# Nanobody variants against BssR

The target is the biofilm formation regulatory protein BssR from Enterobacteriaceae.

Target sequence: MTVDELTHCLLDKLVDARADLAIYIQMRKAKGYMSVSENDQLREHFFDLAREIRDNGVQLNTLQDADTRGALYRAEEAISSVAVCLLSGRQDCPTYIAVNVEKLERAFNVLNFSIKYLCEHVPLAEI

Starting nanobody, numbered sequentially: QLQLQESGPGLVKPSETLSLTCTVSGGSVSDRYIVLSWIRQPPGKGLEWIGHIFRGDDTNYNPSLENRVTISVDTSKNQFSLKLSSVTAADTAVYYCARLDINEYSSPGGDYRGQGTLVTVSS

Here is the predicted structure of the unmutated complex.
């Protein structure tokens, strides 16, 4: 897999993660709580994606454009911060009370900005 | 081998500040992928998450405690600490520190907890 193909693959996954986070935030605002299972599903998804970005760090560092690398690493930071925020819940602790929605919204904005940058600067012609 | 050890006074007077330190050996407190947590178990009750710190400044606290809790890291001593102010008898519990490496989130051995230390709040 070329670094351009890898970057495109990761961008697609980041777009899906943004959608999942948007839905989570909307539902949390509407319901006032989320179950342990709902938190765990998003948290595991985000930790797995963040790890995938980190595990490909050597190949991603071959990207010539430093701002594209920066956008990927900021996206990783945002999704890691969301996943860590969701660690605040346990089954014997009310998860809906522990999650800081304002932090999730700030992380969403960072993720969204990073995705927009990547969409504008990642070549798509070969896909 | 990674180990965590809680230390601090076992007895605290009401209205004072509970202060505990967790010393980490065999691993770092300052790595970008490390979440450092405090958890407690009041007598006869389940575990209660107190809070955690990530990347030195990204803190999350249990909302029932957040006005009274501070978690901080001392990288020079490889330690992290809990301060819980204005304690009452309800804060009597076994307190545990914990360290999670988020790169090993799904793997056994990515999450470590200390042995726990009993703190009693009493006159």
């Amino acid at each position: 897999m070329t670094v351009d193909e890898l970057t495109h693959c990761l961008l697609d996954k980041l777009v899906d993660a943004r959608a999942d986070l948007a839905i989570y935030i909307q539902m949390r605002k509407a319901k006032g709580y989320m179950s342990v299972s709902e938190n765990d599903q998003l948290r595991e998804h985000f930790f797995d994606l963040a790890r995938e970005i980190r595990d490909n760090g050597v190949q991603l560092n071959t990207l010539q454009d430093a701002d594209t690398r920066g956008a990927l690493y900021r996206a990783e930071e945002a999704i890691s911060s969301v996943a860590v925020c969701l660690l605040s819940g346990r089954q014997d602790c009310p998860t809906y009370i522990a999650v800081n929605v304002e932090k999730l919204e700030r992380a969403f904005n960072v993720l969204n900005f990073s995705i927009k940058y990547l969409c504008e600067h990642v070549p798509l012609a070969e896909i | 081998q990674l180990q965590l050890q809680e230390s601090g006074p076992g007895l605290v007077k009401p209205s004072e500040t509970l202060s505990l330190t967790c010393t980490v050996s065999g691993g770092s407190v300052s790595d970008r992928y490390i979440v450092l947590s405090w958890i407690r178990q009041p007598p006869g009750k389940g575990l209660e998450w107190i809070g955690h710190i990530f990347r030195g400044d990204d803190t999350n606290y249990n909302p029932s405690l957040e006005n009274r809790v501070t978690i901080s890291v001392d990288t020079s001593k490889n330690q992290f600490s809990l301060k819980l102010s204005s304690v009452t008898a309800a804060d009597t519990a076994v307190y545990y520190c914990a360290r999670l490496d988020i790169n090993e989130y799904s793997s056994p051995g990515g999450d470590y907890r200390g042995q726990g230390t009993l703190v009693t709040v009493s006159s």

All structures and outcomes here are computed predictions, and none is a laboratory measurement.

## 1. Phe54Lys + Asp58Asn

In the binder's CDR2, Phe54 rests against target Ser80 and Val84, while Asp58 hydrogen-bonds to target Ser81 and forms a salt bridge with Lys103. The mutant is predicted to bind worse than the starting design. Its placement is too uncertain to assign contacts, but losing both a hydrophobic ring and a complementary charge is a plausible cause.

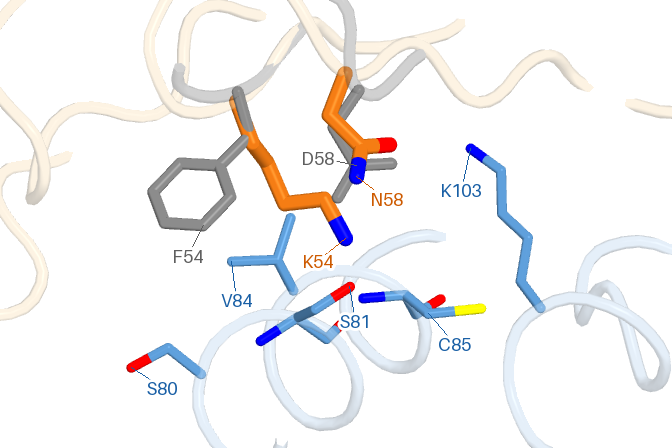
Phe54Lys + Asp58Asn overlaid on the starting pose near target Ser80, Ser81, Val84 and Lys103, with old side chains gray, new ones orange and target residues blue. Throughout, dashed lines are the polar contacts of just the one model drawn; the text goes by what most predictions agree on, which may be fewer bonds.

## 2. Thr59Ser + Ile102Lys

Binder Thr59 hydrogen-bonds through its backbone to target Lys103, and Ile102 in CDR3 lies against target Phe47. Computed binding goes down, so the starting design remains the current lead. No reliable pose emerges, though lysine probably suits the aromatic Phe47 surface less well than isoleucine.

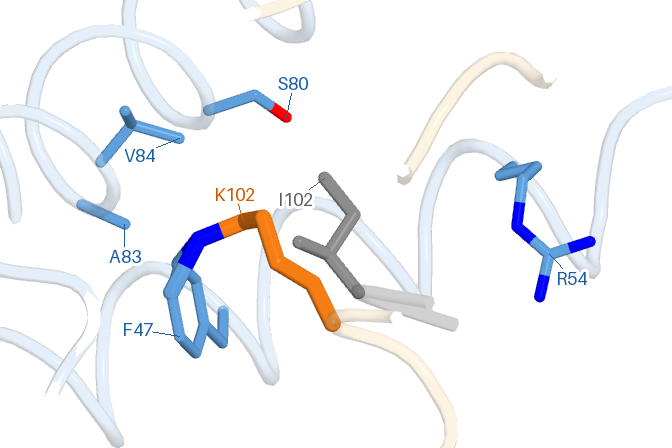
Ile102Lys near target Phe47, Arg54 and Val84.

## 3. Ser106Arg + Asp111Tyr

In CDR3, Ser106 only grazes target Asp48 and Arg51, and Asp111 has no lasting partner. The modelled interface improves greatly, and this mutant becomes the current lead. Arg106 forms salt bridges with target Glu44 and Asp48, acids one helical turn apart, while Tyr111 brushes target Gln91 and Asp92. The charge pairing likely helps, but this comparison cannot divide the credit.

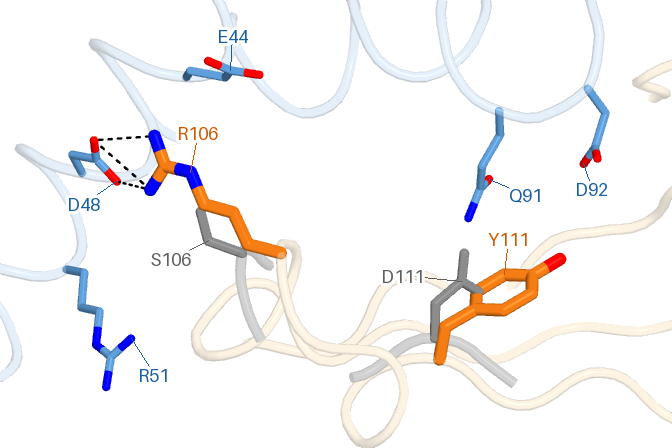
Ser106Arg + Asp111Tyr with target Glu44, Asp48, Arg51, Gln91 and Asp92.

## 4. Phe54Arg + Arg55Asp

Binder Phe54 covers target Ser80 and Val84. Its neighbor Arg55 pairs with target Glu76, despite lying near the target's positive Arg54. This mutant is expected to be a much weaker binder.

The new arginine still meets Val84, but Asp55 finds no partner, and binder Asp58 and Asn103 each lose a hydrogen bond. New links from binder Arg32 to target Glu76 and binder Tyr105 to target Arg43 apparently cannot offset the missing ring and reversed charge.

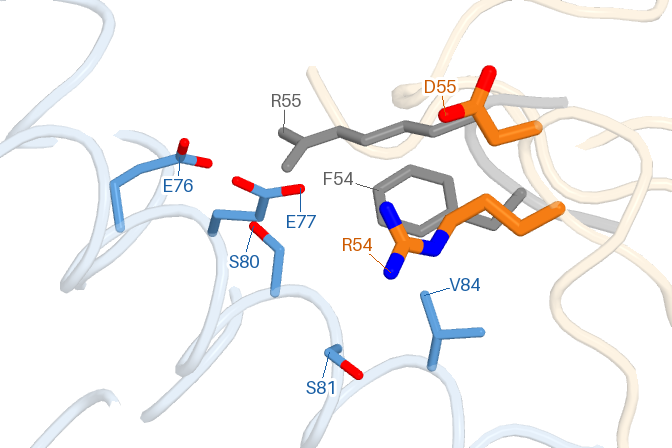
Phe54Arg + Arg55Asp beside target Glu76, Glu77, Ser80 and Val84.

## 5. Gly109Asp

Gly109 in CDR3 makes no persistent contact with BssR. Predicted binding is essentially unchanged by the replacement, which is not kept. Aspartate does not engage the target either, which probably explains the indifference.

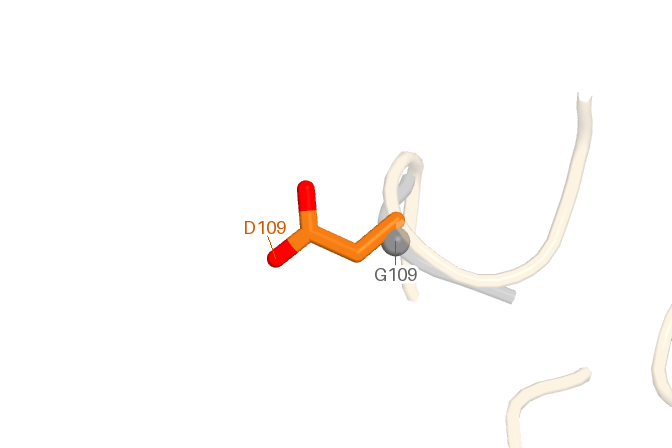
Gly109Asp, with no target residue close enough to draw.

## 6. Tyr33Gln

Tyr33 in CDR1 leans against target Arg54. Computed binding goes up, making this mutant the current lead. Gln33 has no stable contact, but in the binder's framework Trp49 now meets target Gly89 and Tyr96, and Asn62 hydrogen-bonds to that tyrosine. Removing the bulky ring may let the nanobody settle better against this target loop.

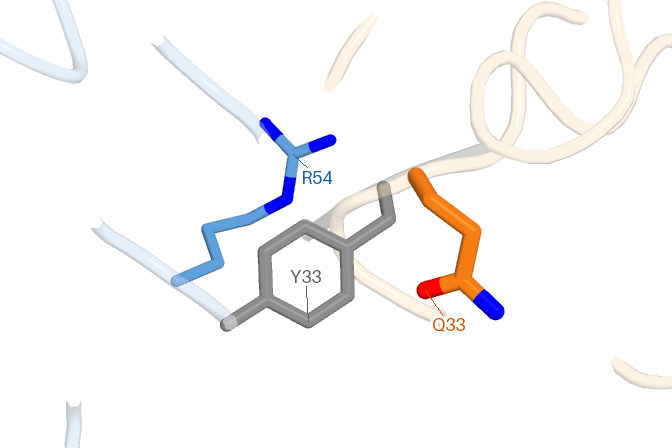
Tyr33Gln next to target Arg54.

## 7. Asp58Ser + Leu100Ile

Binder Asp58 holds target Ser81 and Lys103, while Leu100 in CDR3 sits against target Leu87 and Gln91. The modelled interface deteriorates sharply. Ser58 merely skims Ser81, Ile100 hardly reaches Leu87, and the framework contacts with target Gly89 and Tyr96 disappear. Both the lost salt bridge and the altered branching at position 100 could contribute.

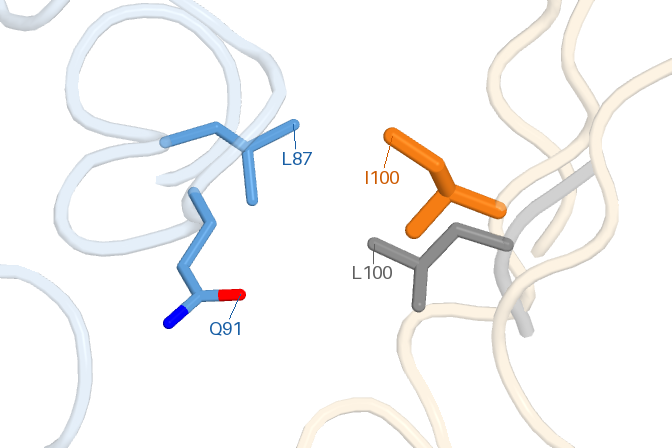
Leu100Ile beside target Leu87 and Gln91.

## 8. Asn60Phe

Asn60 in CDR2 accepts a hydrogen bond from target Lys103. The replacement is expected to reduce affinity substantially. Phe60 touches target Ala98 instead, and binder Trp49, Asn62 and Tyr111 each lose a contact. A large ring with no polar group seems ill suited to the site beside this lysine.

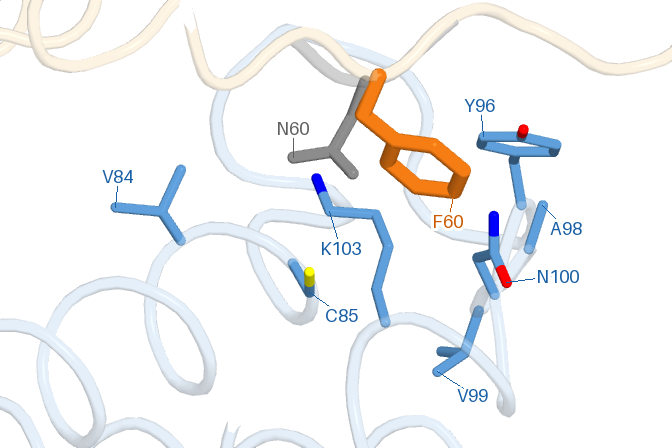
Asn60Phe among target Cys85, Tyr96, Ala98 and Lys103.

## 9. Asp58Glu + Ile102Leu

Binder Asp58 links target Ser81 and Lys103, and binder Ile102 contacts target Phe47. The mutant is predicted to bind far worse. Leu102 still meets Phe47 and Glu58 still bonds to Ser81, but the Lys103 salt bridge is gone, along with the framework contacts to target Tyr96. The longer acid probably misplaces its charge, although a cost from leucine cannot be excluded.

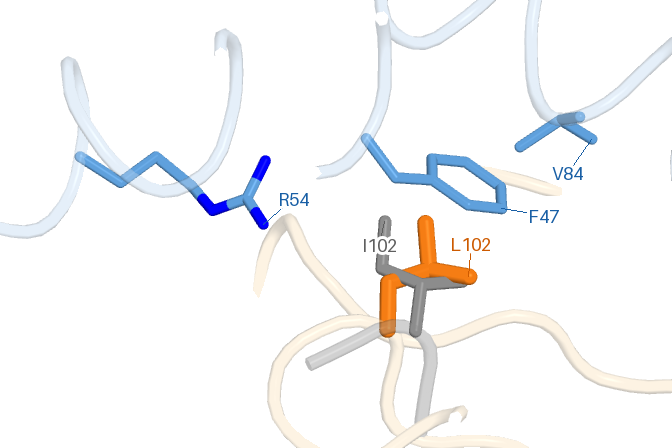
Ile102Leu near target Phe47, Arg54 and Val84.

## 10. Tyr111Phe

In the current lead, Tyr111 lies against target Gln91 and Asp92 and hydrogen-bonds to the latter. Computed binding goes down. Phe111 retains only Gln91, suggesting that the hydroxyl secures the ring to Asp92. Binder Arg113 also loses a salt bridge to Asp92 and some framework contacts lapse, while binder Tyr105 gains a backbone hydrogen bond with target Arg90.

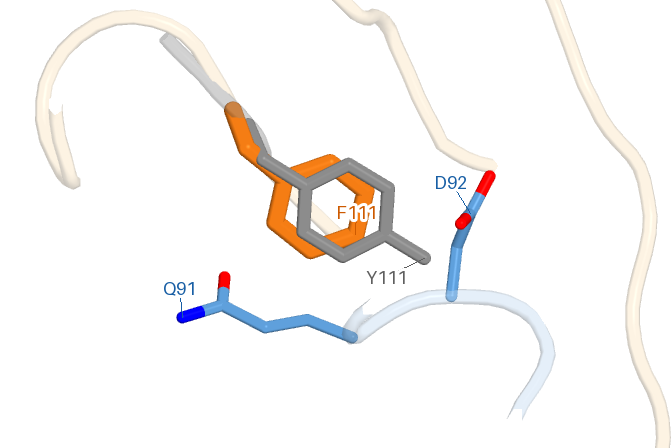
Tyr111Phe beside target Gln91 and Asp92.

## 11. Asp58Ala

Binder Asp58, the partner of target Ser81 and Lys103, is here replaced alone. A much weaker binder is expected. Ala58 engages neither residue, and the framework trades its Gly89 contact and Tyr96 hydrogen bond for a touch on target Ile97. This single replacement points to the aspartate's carboxylate as a major anchor.

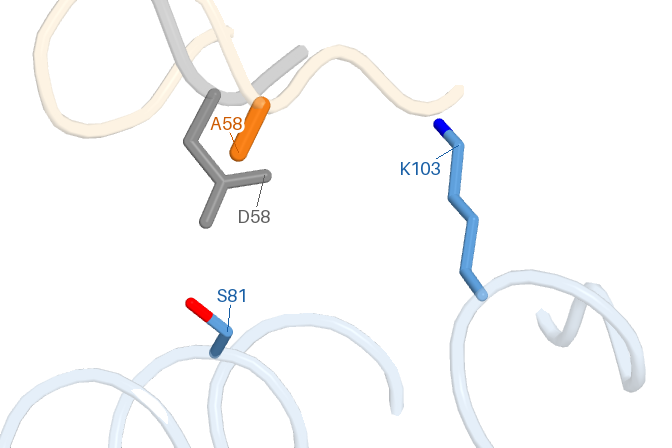
Asp58Ala with target Ser81 and Lys103.

## 12. Gln33Asn + Leu36Trp

Neither Gln33 nor Leu36, both in CDR1, touches the target consistently. Together the replacements are expected to enhance affinity, and the mutant becomes the current lead. Asn33 hydrogen-bonds to target Arg54, and binder Trp49 picks up target Cys93. The shorter amide may be better placed for the arginine. Trp36 makes no lasting target contact but could act within the nanobody, so neither replacement earns sole credit.

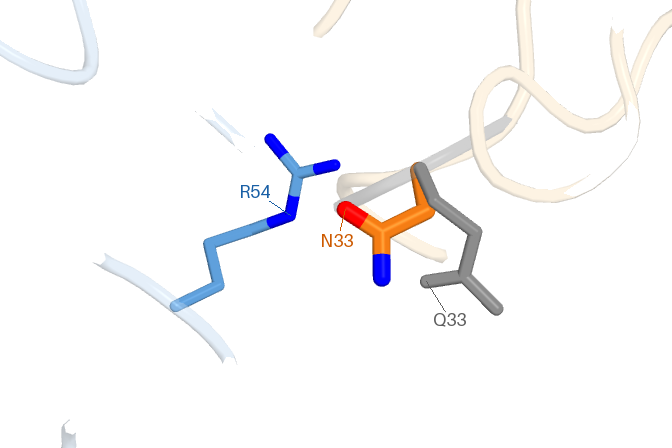
Gln33Asn next to target Arg54.

## 13. Asn60Leu + Tyr111Gly

Binder Asn60 touches target Cys85 and bonds to Lys103, while binder Tyr111 engages target Gln91 and Asp92. Computed binding goes down steeply. Leu60 contacts target Cys85 and Ile97 but cannot bond to the lysine, and Gly111 reaches nothing. These losses likely outweigh a new contact between binder Ile102 and target Arg54.

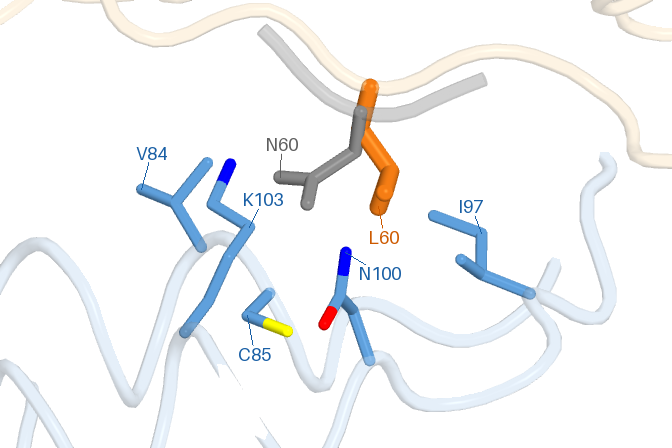
Asn60Leu among target Cys85, Ile97 and Lys103.

## 14. Arg32Lys + Asn60Asp

Arg32 in CDR1 forms a salt bridge with target Glu77, and binder Asn60 meets target Cys85 and Lys103. The mutant is predicted to bind about as well as the current lead, which is retained. Lys32 lets go of Glu77, whereas Asp60 keeps Cys85 and forms a salt bridge with Lys103. Binder Leu100 also gains target Gln91. The loss and gains may cancel, or each may matter little.

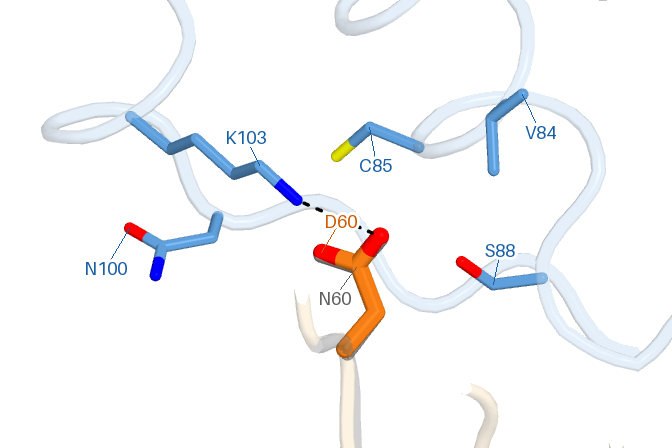
Asn60Asp near target Cys85, Ser88 and Lys103.

## 15. Asn33Tyr + Asp58Ser

Binder Asn33 bonds to target Arg54, and binder Asp58 to target Ser81 and Lys103. The modelled interface deteriorates markedly. Tyr33 rests on Arg54 without the hydrogen bond, and Ser58 has no steady partner. Both probably cost something, in keeping with mutants 6 and 11.

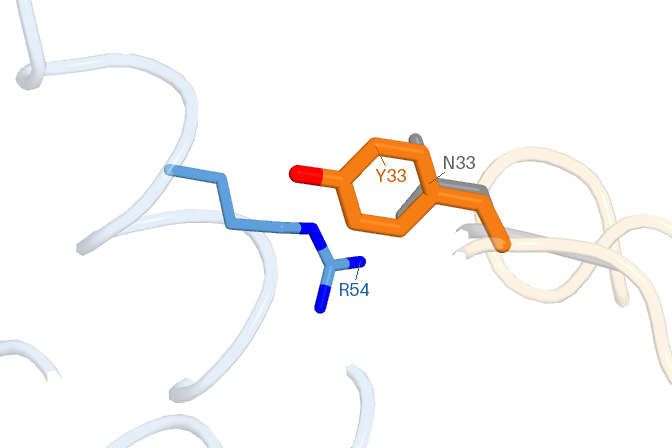
Asn33Tyr beside target Arg54.

## 16. Ala98Arg + Arg106Asn

The binder's Ala98, at the base of CDR3, has no regular target contact, while its Arg106 pairs with target Glu44 and Asp48. Computed binding holds about level, and the current lead stays. Asn106 abandons both acids, but Arg98 forms a salt bridge with target Asp92, so one charge pairing may compensate for another. Binder Tyr111 also loses its packing against Asp92, and binder Ile102 gains target Arg54.

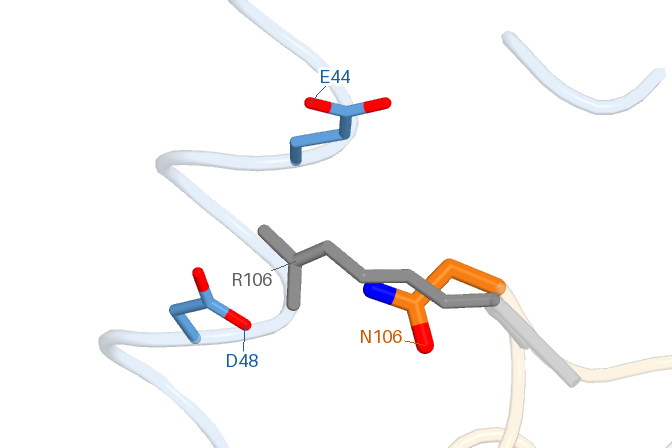
Arg106Asn with target Glu44 and Asp48.

## 17. Arg106Gly

This replacement changes only binder Arg106, which bridges target Glu44 and Asp48. The mutant is predicted to bind worse and is not kept. Gly106 reaches neither acid, and neighboring Tyr105 shifts from target Glu44 to Arg43 and Leu87. The result supports a role for the salt bridges, though glycine may also loosen CDR3.

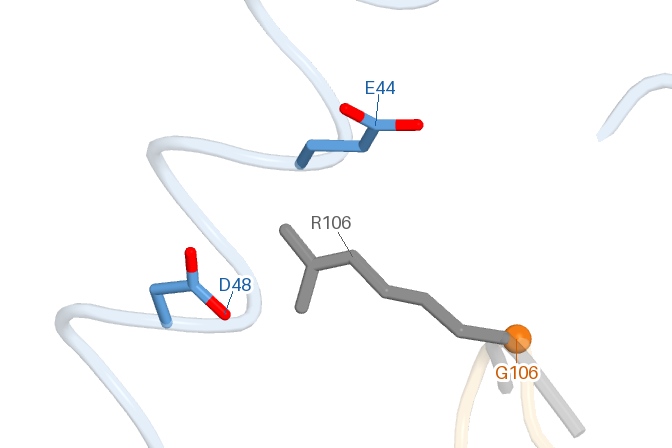
Arg106Gly with target Glu44 and Asp48.

## What the predictions favor

The best design in the series is mutant 12, which differs from the start by Tyr33Asn + Leu36Trp + Ser106Arg + Asp111Tyr. It is predicted to bind far better than the start, with a confidently modelled interface.

Final sequence: QLQLQESGPGLVKPSETLSLTCTVSGGSVSDRNIVWSWIRQPPGKGLEWIGHIFRGDDTNYNPSLENRVTISVDTSKNQFSLKLSSVTAADTAVYYCARLDINEYRSPGGYYRGQGTLVTVSS

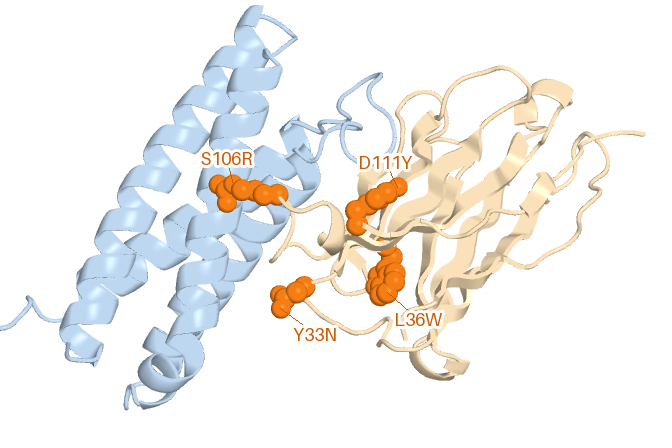
The final complex, with the target pale blue, the binder pale orange and side chains that differ from the start as orange spheres.

The clearest preference is for aspartate at binder position 58, facing target Ser81 and Lys103: every mutant that replaces it fares worse, even the one carrying glutamate. Binder position 60 favors a small polar partner for the same lysine, either asparagine or apparently aspartate.

In CDR3, the predictions favor arginine at 106 for target Glu44 and Asp48, and tyrosine with its hydroxyl at 111 for target Gln91 and Asp92. In CDR1, an amide at 33 is preferred to tyrosine near target Arg54, while the separate value of binder Trp36 is unresolved.

The models also support keeping binder Phe54, Leu100 and Ile102 as hydrophobic partners for target Val84, Leu87 and Phe47 respectively, and binder Arg55 opposite target Glu76, although these positions change only in double mutants. They argue against placing charges on those hydrophobic patches, putting bulky nonpolar residues at binder position 60, or removing a salt bridge without supplying another.